# An antibody Fv against a nucleotidyltransferase family protein

The target is a nucleotidyltransferase family protein from Eubacteriales, possibly one domain of it: MSEEMKELYRQIAKIGRQYGAAKVVLYGSRARGDNRQRSDIDLAIYGIDDRGRQAQLAQAIEDLPTLLDFDLVFVRADTDPKLLQNIEKDGVSLMSKYEEKRDK

The starting binder is an antibody Fv with a heavy and a light chain: VH: QVQLQQSGAELVKPGASVKLSCKASGYFLTGDRTQWVKQRPGQGLEWIGEINPSKGRINYNQKFKGKATLTVDTSSSTAYMQLSSLTSEDSAVYYCANVDFYDIYWGQGTTLTVSS VL: DVVMTQTPLSLPVSLGDQASISCRSSQSFLDLNNNIKLHWYLQKPGQSPKLLIYKIFYRTSGVPDRFSGSGSGTDFTLKISRVEAEDLGVYFCSQSDYEPTTFGGGTKLEIK

Structure prediction before any mutation:
Amino acid sequence: MSEEMKELYRQIAKIGRQYGAAKVVLYGSRARGDNRQRSDIDLAIYGIDDRGRQAQLAQAIEDLPTLLDFDLVFVRADTDPKLLQNIEKDGVSLMSKYEEKRDK
Amino acid sequence: QVQLQQSGAELVKPGASVKLSCKASGYFLTGDRTQWVKQRPGQGLEWIGEINPSKGRINYNQKFKGKATLTVDTSSSTAYMQLSSLTSEDSAVYYCANVDFYDIYWGQGTTLTVSS
Amino acid sequence: DVVMTQTPLSLPVSLGDQASISCRSSQSFLDLNNNIKLHWYLQKPGQSPKLLIYKIFYRTSGVPDRFSGSGSGTDFTLKISRVEAEDLGVYFCSQSDYEPTTFGGGTKLEIK
Repeated sequence: MSEEMKELYRQIAKIGRQYGAAKVVLYGSRARGDNRQRSDIDLAIYGIDDRGRQAQLAQAIEDLPTLLDFDLVFVRADTDPKLLQNIEKDGVSLMSKYEEKRDK
Repeated sequence: QVQLQQSGAELVKPGASVKLSCKASGYFLTGDRTQWVKQRPGQGLEWIGEINPSKGRINYNQKFKGKATLTVDTSSSTAYMQLSSLTSEDSAVYYCANVDFYDIYWGQGTTLTVSS
Repeated sequence: DVVMTQTPLSLPVSLGDQASISCRSSQSFLDLNNNIKLHWYLQKPGQSPKLLIYKIFYRTSGVPDRFSGSGSGTDFTLKISRVEAEDLGVYFCSQSDYEPTTFGGGTKLEIK
């Protein structure tokens, strides 16, 4: 994973925390490690049900200074079960509020 | 170090078809999103379309539907554009381009001349 | 299709001059986020285009800070604070927010 991608993932995690997400999960080809360098970035965002805050978080992600595209899913109780299975199987957490309690 | 190497110049007759290639080099497979652009002298740049194999998507400029067919061979990191039913209006330099994190890389171009 | 109109078509300069190139779109990009896909390219004779600035403002690696981009709505500008010989060539803007991607007609930056 390139230094550029590590920095981008750190910025995504920071934005997730700023907007109060419970968890931000990378999934799809980048999470599986079978991606090309220029693949879209698939993100699943948990714990934000307010449409206004969803839009603000999405805008903050989309405003990151990269030419790559993002595909965002805000996870709800009625999210497609097949998608949830793929996220659970392959997903890599970029941030979780439970994991952050131990940071310096 | 990522380079796009395009196939050589083509001289073809009207009515024929041609298949142009664009090979990505480097230690990753590149070309997940490959765009194709036409440039005629004095007429600027025209976007032909884009192929994104990881999403199963091909987007064509409506002007080039039926003229251009985009494909990719991911095992060889090579994108292709076939142009059919060639006329003199198809004479141009054709570029491929790949989008990266902070740059767009262009191939060197392929000159196509359609002449009787 | 969104038309991107560049002015001037030819911009003769002396080395060290400031240069300003305009790109006007037929459709507004009134999105207030920084995800407006308006880019600037330089094409030198016999070469392919090379990206200079993406998303209005961001210089690619290796592009000196004498290049800057600005604009909003329908009006976008590329500025070169002090022209050097390696800056000569044809400049294009592009937009990819509206399908299809379209390019400006180009501005030739050349020595007087």

The site centres on two target loops. One runs from Arg36 to Asp40, near Asp42, and faces the heavy chain. The other, Leu64 to Leu68, meets heavy CDR3 and the light chain, with target Glu62, Asp63 and Asp69 on its flanks and the helix bearing Glu4 and Met5 alongside.

Every structure and outcome here is computed, and none is measured. Residues are numbered sequentially along each chain, without an antibody numbering scheme. Each variant is built on the best design so far and compared with it.

## The heavy chain and the target's Arg38 loop

How would you classify heavy Asp100Glu: enhancing, neutral or detrimental?

Prediction: Neutral, so the starting design stays.

In CDR3, heavy Asp100 forms a salt bridge with target Arg38 and a hydrogen bond to target Gln37. Glutamate, one carbon longer, keeps the bridge but gives up the hydrogen bond. Elsewhere, heavy Arg33 gains a salt bridge to target Asp40, while heavy Thr74 leaves target Arg36. The gains and losses plausibly cancel.

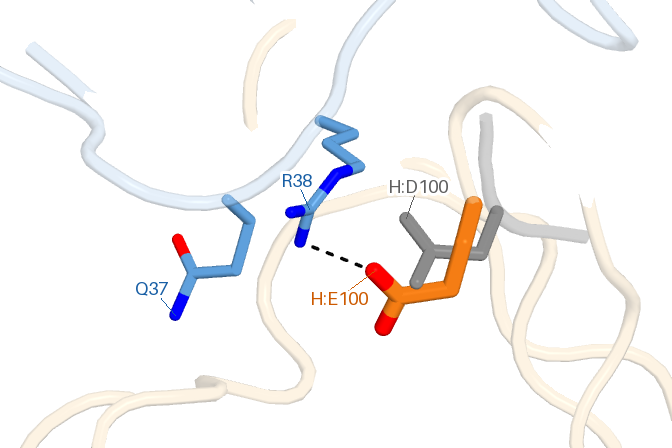
Heavy Asp100Glu beside target Gln37 and Arg38, with the old side chain in gray, the new one in orange and target residues in blue. The close-ups each come from a single predicted structure, whose polar contacts are dashed; the discussion ignores those that don't recur across predictions.

Would heavy Leu29Ile + Asn52Leu count as affinity-maturing?

Prediction: Yes, the pair matures the modelled affinity, and both changes are carried forward.

Heavy Leu29 in CDR1 rests against target Arg36, whereas isoleucine has no lasting contact. In CDR2, heavy Asn52 grazes target Asp40, and leucine lightly brushes Arg38 through Asp40. The binder shifts on the target: heavy Arg33 now bonds to the Arg38 backbone and pairs with Asp40, and heavy Glu50 pairs with Arg38. Heavy Asp32 loses contacts, and heavy Lys55 parts from target Asp71. The new seating may explain the gain, but neither change can be credited alone.

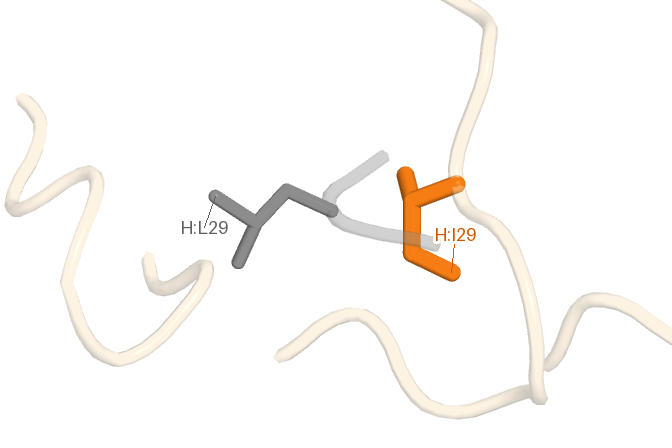
Heavy Leu29Ile, with the old binder laid onto the new pose and no target residue near enough to draw.

How does heavy Asn59Thr compare with the best design so far?

Prediction: It probably matches it, and is not kept.

Heavy Asn59 in CDR2 only skims target Arg38, and threonine makes no consistent contact. Arg38 also loses its salt bridge to heavy Glu50 and its packing against light Glu99, at no evident cost. Position 59 seems peripheral.

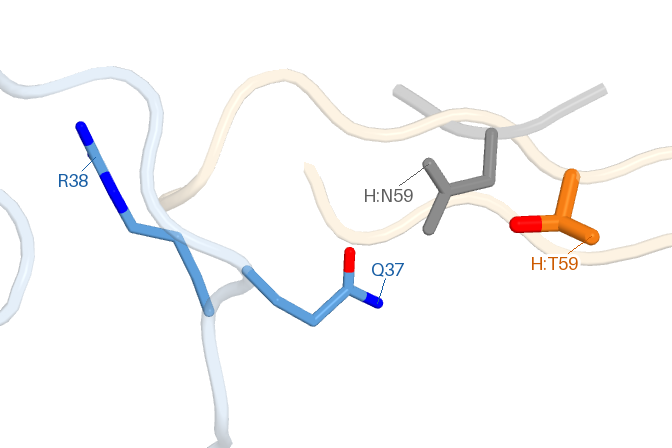
Heavy Asn59Thr near target Gln37 and Arg38.

Can we order heavy Arg33His + Asp103Met without worrying about losing binding?

Prediction: No, binding likely drops sharply, and the pair is discarded.

Heavy Arg33 in CDR1 pairs with target Asp40 and Asp69 and bonds to the Arg38 backbone. Heavy Asp103 in CDR3 has only a glancing contact with target Leu67. The variant cannot be placed reliably, so its contacts are unknown. Shorter and mostly uncharged, histidine would struggle to do arginine's work, though methionine may share the blame.

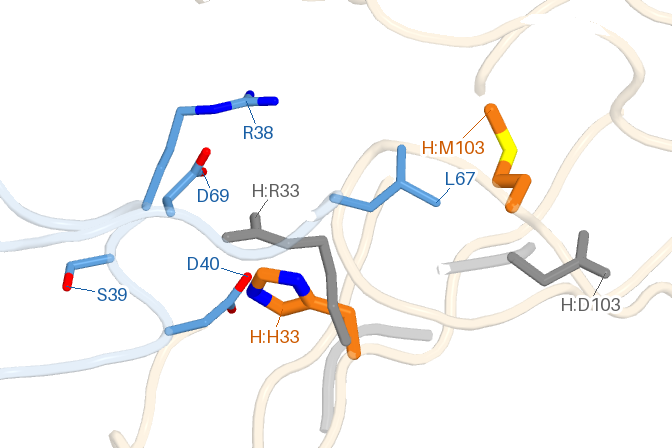
Heavy Arg33His + Asp103Met laid onto the earlier design's pose, with target Arg38, Ser39, Asp40, Leu67 and Asp69.

## The CDR3 loops and their neighbours

Does light Ser96Gln favour or disfavour binding?

Prediction: It disfavours binding, so serine stays.

Light Ser96 in CDR3 sits at the edge of target Arg38, and glutamine finds no stable partner. The pose moves, bringing heavy Phe101 against target Arg30 but separating heavy Arg33 from the Arg38 backbone, heavy Glu50 from Arg38 and light His39 from target Leu67. The larger side chain may disturb how the loops fit together.

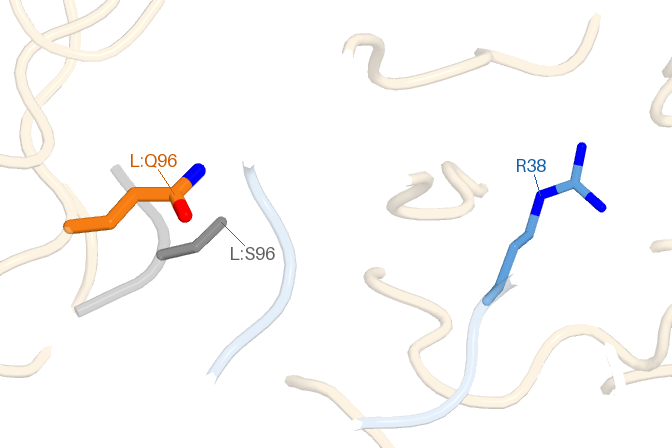
Light Ser96Gln with target Arg38.

Is the heavy Arg57Gln + Ile104Ser variant a stronger binder?

Prediction: No, it is expected to be far weaker, and neither change is kept.

Heavy Arg57 in CDR2 lies against target Gln37, and heavy Ile104 in CDR3 against target Leu67. With glutamine and serine, no dependable binding pose emerges. Small, polar serine would sacrifice a hydrophobic contact, but that effect cannot be separated from the loss of arginine.

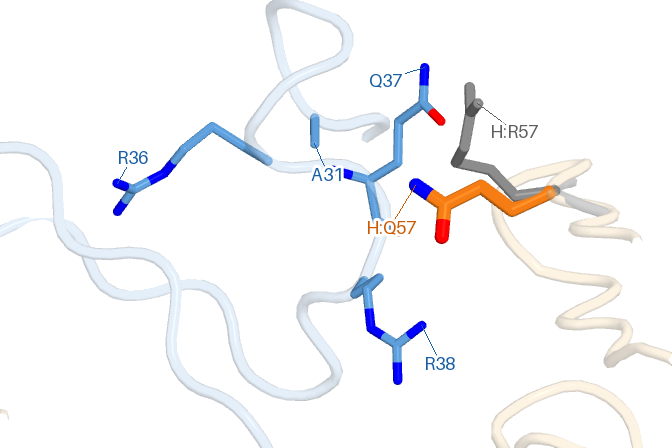
Heavy Arg57Gln, with the variant laid onto the earlier design's pose beside target Arg36, Gln37 and Arg38.

Is heavy Ile104Trp enhancing, neutral or detrimental?

Prediction: Strongly detrimental, so isoleucine stays.

Here the partner of target Leu67 changes alone, and again the complex has no trustworthy arrangement. Tryptophan is hydrophobic too, but its broad, rigid rings may not fit the space. Together with the serine variant, this suggests a need for a medium-sized nonpolar side chain.

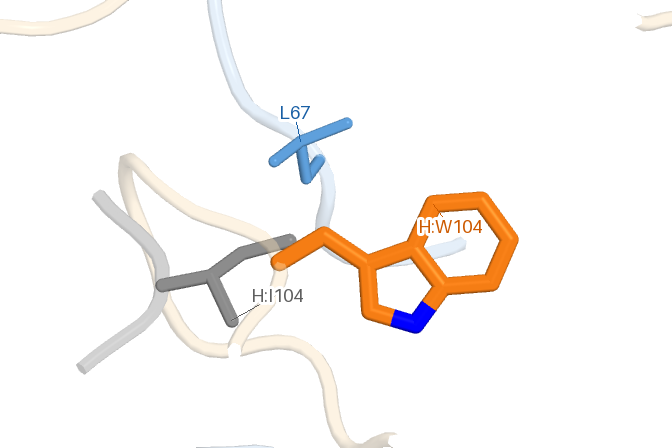
Heavy Ile104Trp beside target Leu67.

## The light-chain loops

Would light Asn35Ala be an affinity-maturing change?

Prediction: No, it erodes the modelled affinity and is set aside.

Light Asn35 in CDR1 packs against target Glu62, and so does alanine, so the local contact does not explain the drop. The binder does move. Heavy Lys55 and Asp100 gain salt bridges to target Asp71 and Arg38, respectively, while the same contacts of heavy Arg33, heavy Glu50 and light His39 vanish as with light Ser96Gln. The cost may lie in that rearrangement.

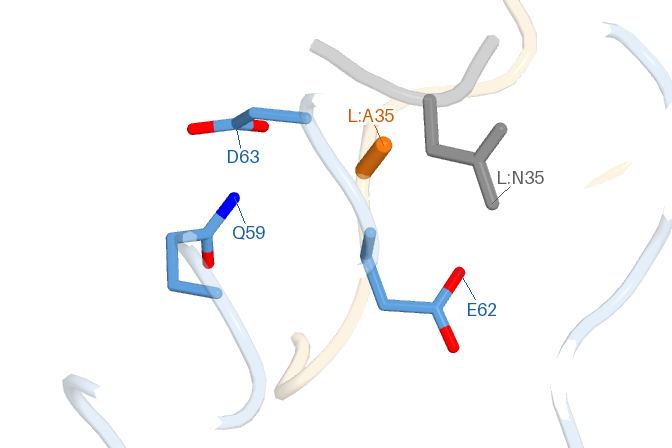
Light Asn35Ala near target Gln59, Glu62 and Asp63.

How does light Glu99Arg fare against the best design so far?

Prediction: It probably underperforms, and glutamate stays.

Light Glu99 in CDR3 forms a salt bridge with target Arg38. Arginine reverses the charge and holds no contact, as repulsion would suggest. In the shifted pose, Arg38 lies against heavy Val2, Ile29 and Asp100 and loses its bonds to heavy Arg33 and Glu50. Heavy Phe101 also leaves target Glu4.

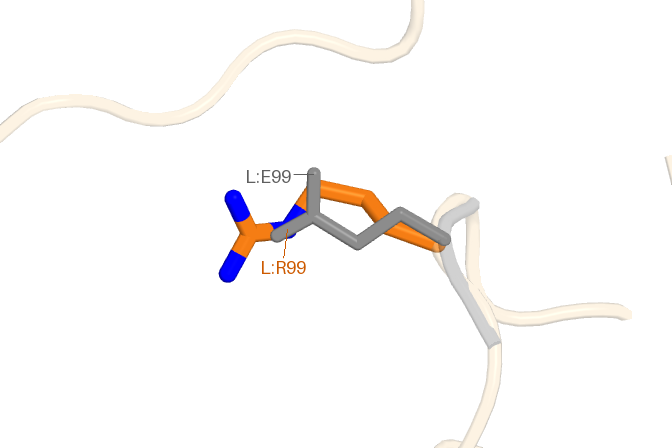
Light Glu99Arg, with the old binder laid onto the new pose and no target residue within drawing range.

## Heavy CDR2, heavy CDR3 and the light-chain edge

Can we order heavy Arg57Tyr without fear of losing binding?

Prediction: Yes, binding should improve, and tyrosine is carried forward.

Arginine at this CDR2 position touches target Gln37, while tyrosine settles against target Arg38. An aromatic ring is a good partner for arginine, and the swap also removes a positive charge beside a basic loop. These benefits apparently outweigh the loss of salt bridges from heavy Arg33 to target Asp69 and from heavy Glu50 to Arg38, and of light Asn35's packing against target Glu62.

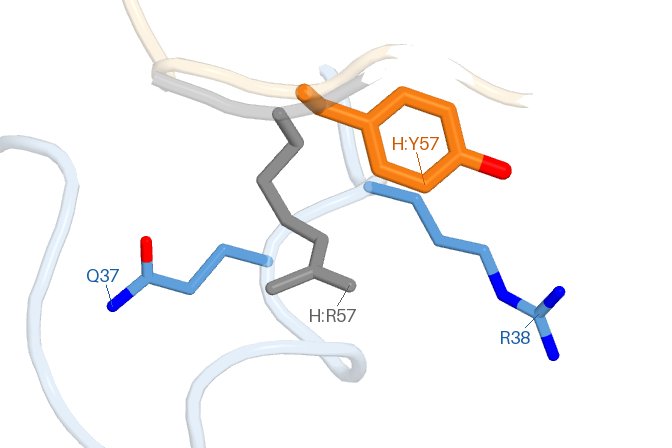
Heavy Arg57Tyr beside target Gln37 and Arg38.

Does heavy Lys55Gln + Tyr102Lys favour or disfavour binding?

Prediction: The pair disfavours binding and is dropped.

Heavy Lys55 in CDR2 pairs with target Asp42, bonds to the Ser39 backbone and touches Ser29 and Gln37. Neutral glutamine keeps only the Gln37 contact. In CDR3, heavy Tyr102 covers target Glu4, Pro65 and Thr66, whereas lysine merely brushes Pro65 and Leu67. Heavy Phe101 and light Asn34 gain packing against target Thr66 and Asp63, respectively, evidently too little to compensate. Either change, or both, could be responsible.

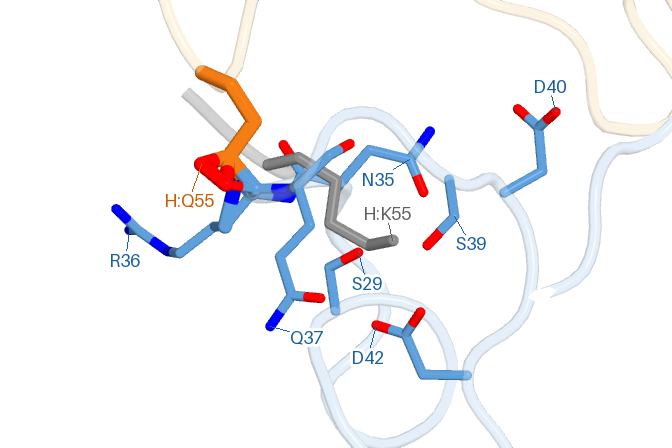
Heavy Lys55Gln among target Ser29, Gln37, Ser39, Asp40 and Asp42.

Is the heavy Phe101Val variant a stronger binder?

Prediction: Yes, it is modelled as stronger and becomes the best design so far.

Heavy Phe101 in CDR3 nestles against target Glu4, Met5, Leu8 and Leu68, while its backbone bonds to target Thr66 and Leu67. Valine keeps all of this except the Leu68 contact, so the contacts alone do not explain the gain. A compact, branched side chain may fit more comfortably or favour the extended backbone those bonds need.

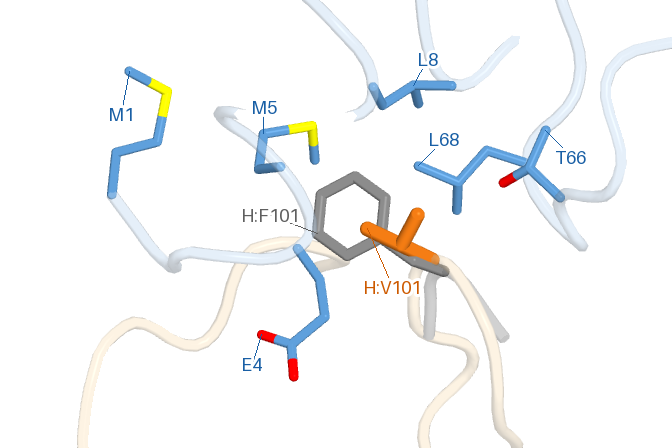
Heavy Phe101Val among target Glu4, Met5, Leu8, Thr66 and Leu68.

How would you classify heavy Tyr57Arg: enhancing, neutral or detrimental?

Prediction: Detrimental, so tyrosine stays.

The restored arginine touches target Asn35 instead of covering Arg38. Heavy Lys55 gains packing against target Asp40, and light Glu99 against Arg38, but light Lys55 loses a hydrogen bond to the target Leu64 backbone. The preference for tyrosine holds in both directions, which supports the idea that its ring suits Arg38.

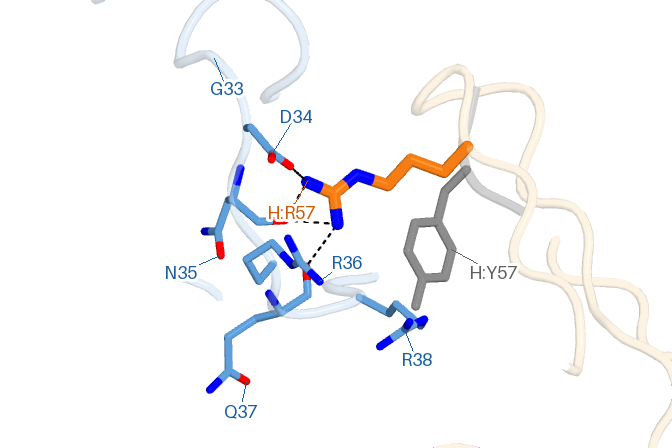
Heavy Tyr57Arg along the target stretch from Gly33 to Arg38.

Would heavy Val101Lys count as affinity-maturing?

Prediction: No, it severely erodes the expected affinity and is discarded.

Valine sits against target Glu4, Met5 and Leu8, with its backbone bonded to the Thr66–Leu67 stretch. With lysine, no convincing pose is found. Although Glu4 is nearby, the pocket is largely nonpolar, and burying a charge there is probably costly. Both phenylalanine and valine avoid that penalty.

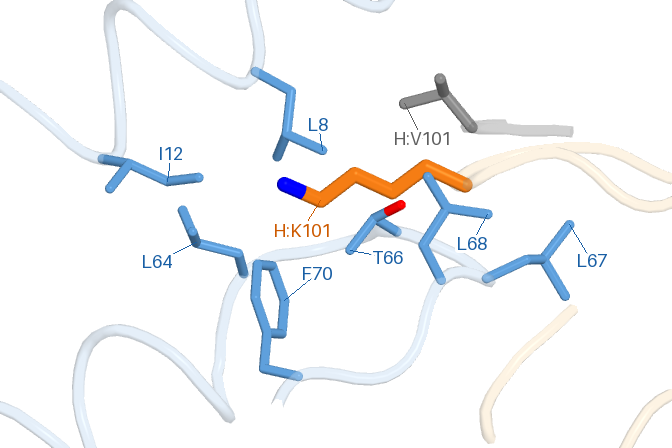
Heavy Val101Lys laid onto the earlier design's pose, with target Leu8, Ile12, Leu64, Leu68 and Phe70.

How does light Asn35Ala compare now, with heavy Tyr57 and Val101 in place?

Prediction: It probably matches the best design so far, and asparagine stays.

Light Asn35 now forms a hydrogen bond with target Glu62, which alanine reduces to a faint touch. The bond seems to be worth little. The same change was unfavourable earlier, when the pose shifted, so its effect appears to depend on the rest of the binder.

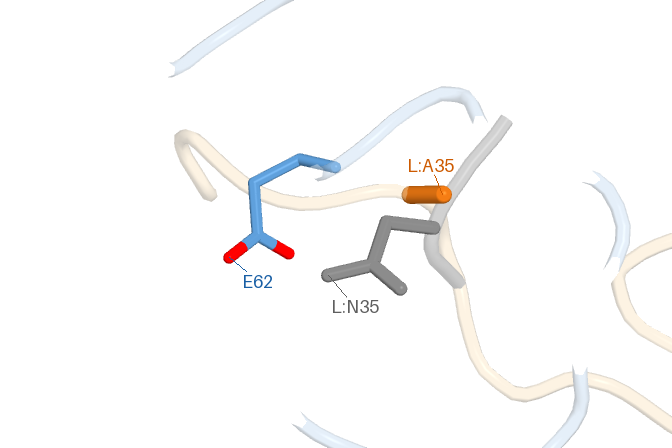
Light Asn35Ala beside target Glu62.

## The whole interface

The best design overall carries heavy Leu29Ile + Asn52Leu + Arg57Tyr + Phe101Val. It is predicted to bind far better than the start, with a confidently modelled interface.

Its sequence is: VH: QVQLQQSGAELVKPGASVKLSCKASGYFITGDRTQWVKQRPGQGLEWIGEILPSKGYINYNQKFKGKATLTVDTSSSTAYMQLSSLTSEDSAVYYCANVDVYDIYWGQGTTLTVSS VL: DVVMTQTPLSLPVSLGDQASISCRSSQSFLDLNNNIKLHWYLQKPGQSPKLLIYKIFYRTSGVPDRFSGSGSGTDFTLKISRVEAEDLGVYFCSQSDYEPTTFGGGTKLEIK

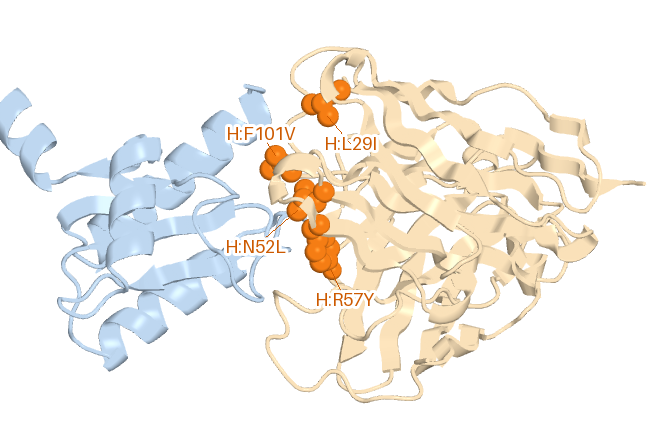
The final complex, with the target in pale blue, the binder in pale orange and the side chains that differ from the start as orange spheres.

At the target's Leu64–Leu68 loop and neighbouring helix, the predictions favour well-fitted nonpolar groups: compact valine at heavy 101, with its backbone bonds, and isoleucine at heavy 104. Heavy Tyr102 and light His39, Tyr54, Lys55 and Tyr58 complete this face.

Around target Arg38, they favour an aromatic ring at heavy 57, an acid at light 99 and a small residue at light 96, with heavy Leu52 packing alongside. The positive charges of heavy Arg33 and Lys55 meet target Asp40 and Asp42 and look worth keeping, though each was changed only as part of a pair. Heavy 59 and 100 tolerate the conservative swaps tried, while light 35 depends on context.

The predictions argue against lysine at heavy 101, tryptophan at heavy 104, glutamine at light 96, and arginine facing the target's Arg38 loop from heavy 57 or light 99.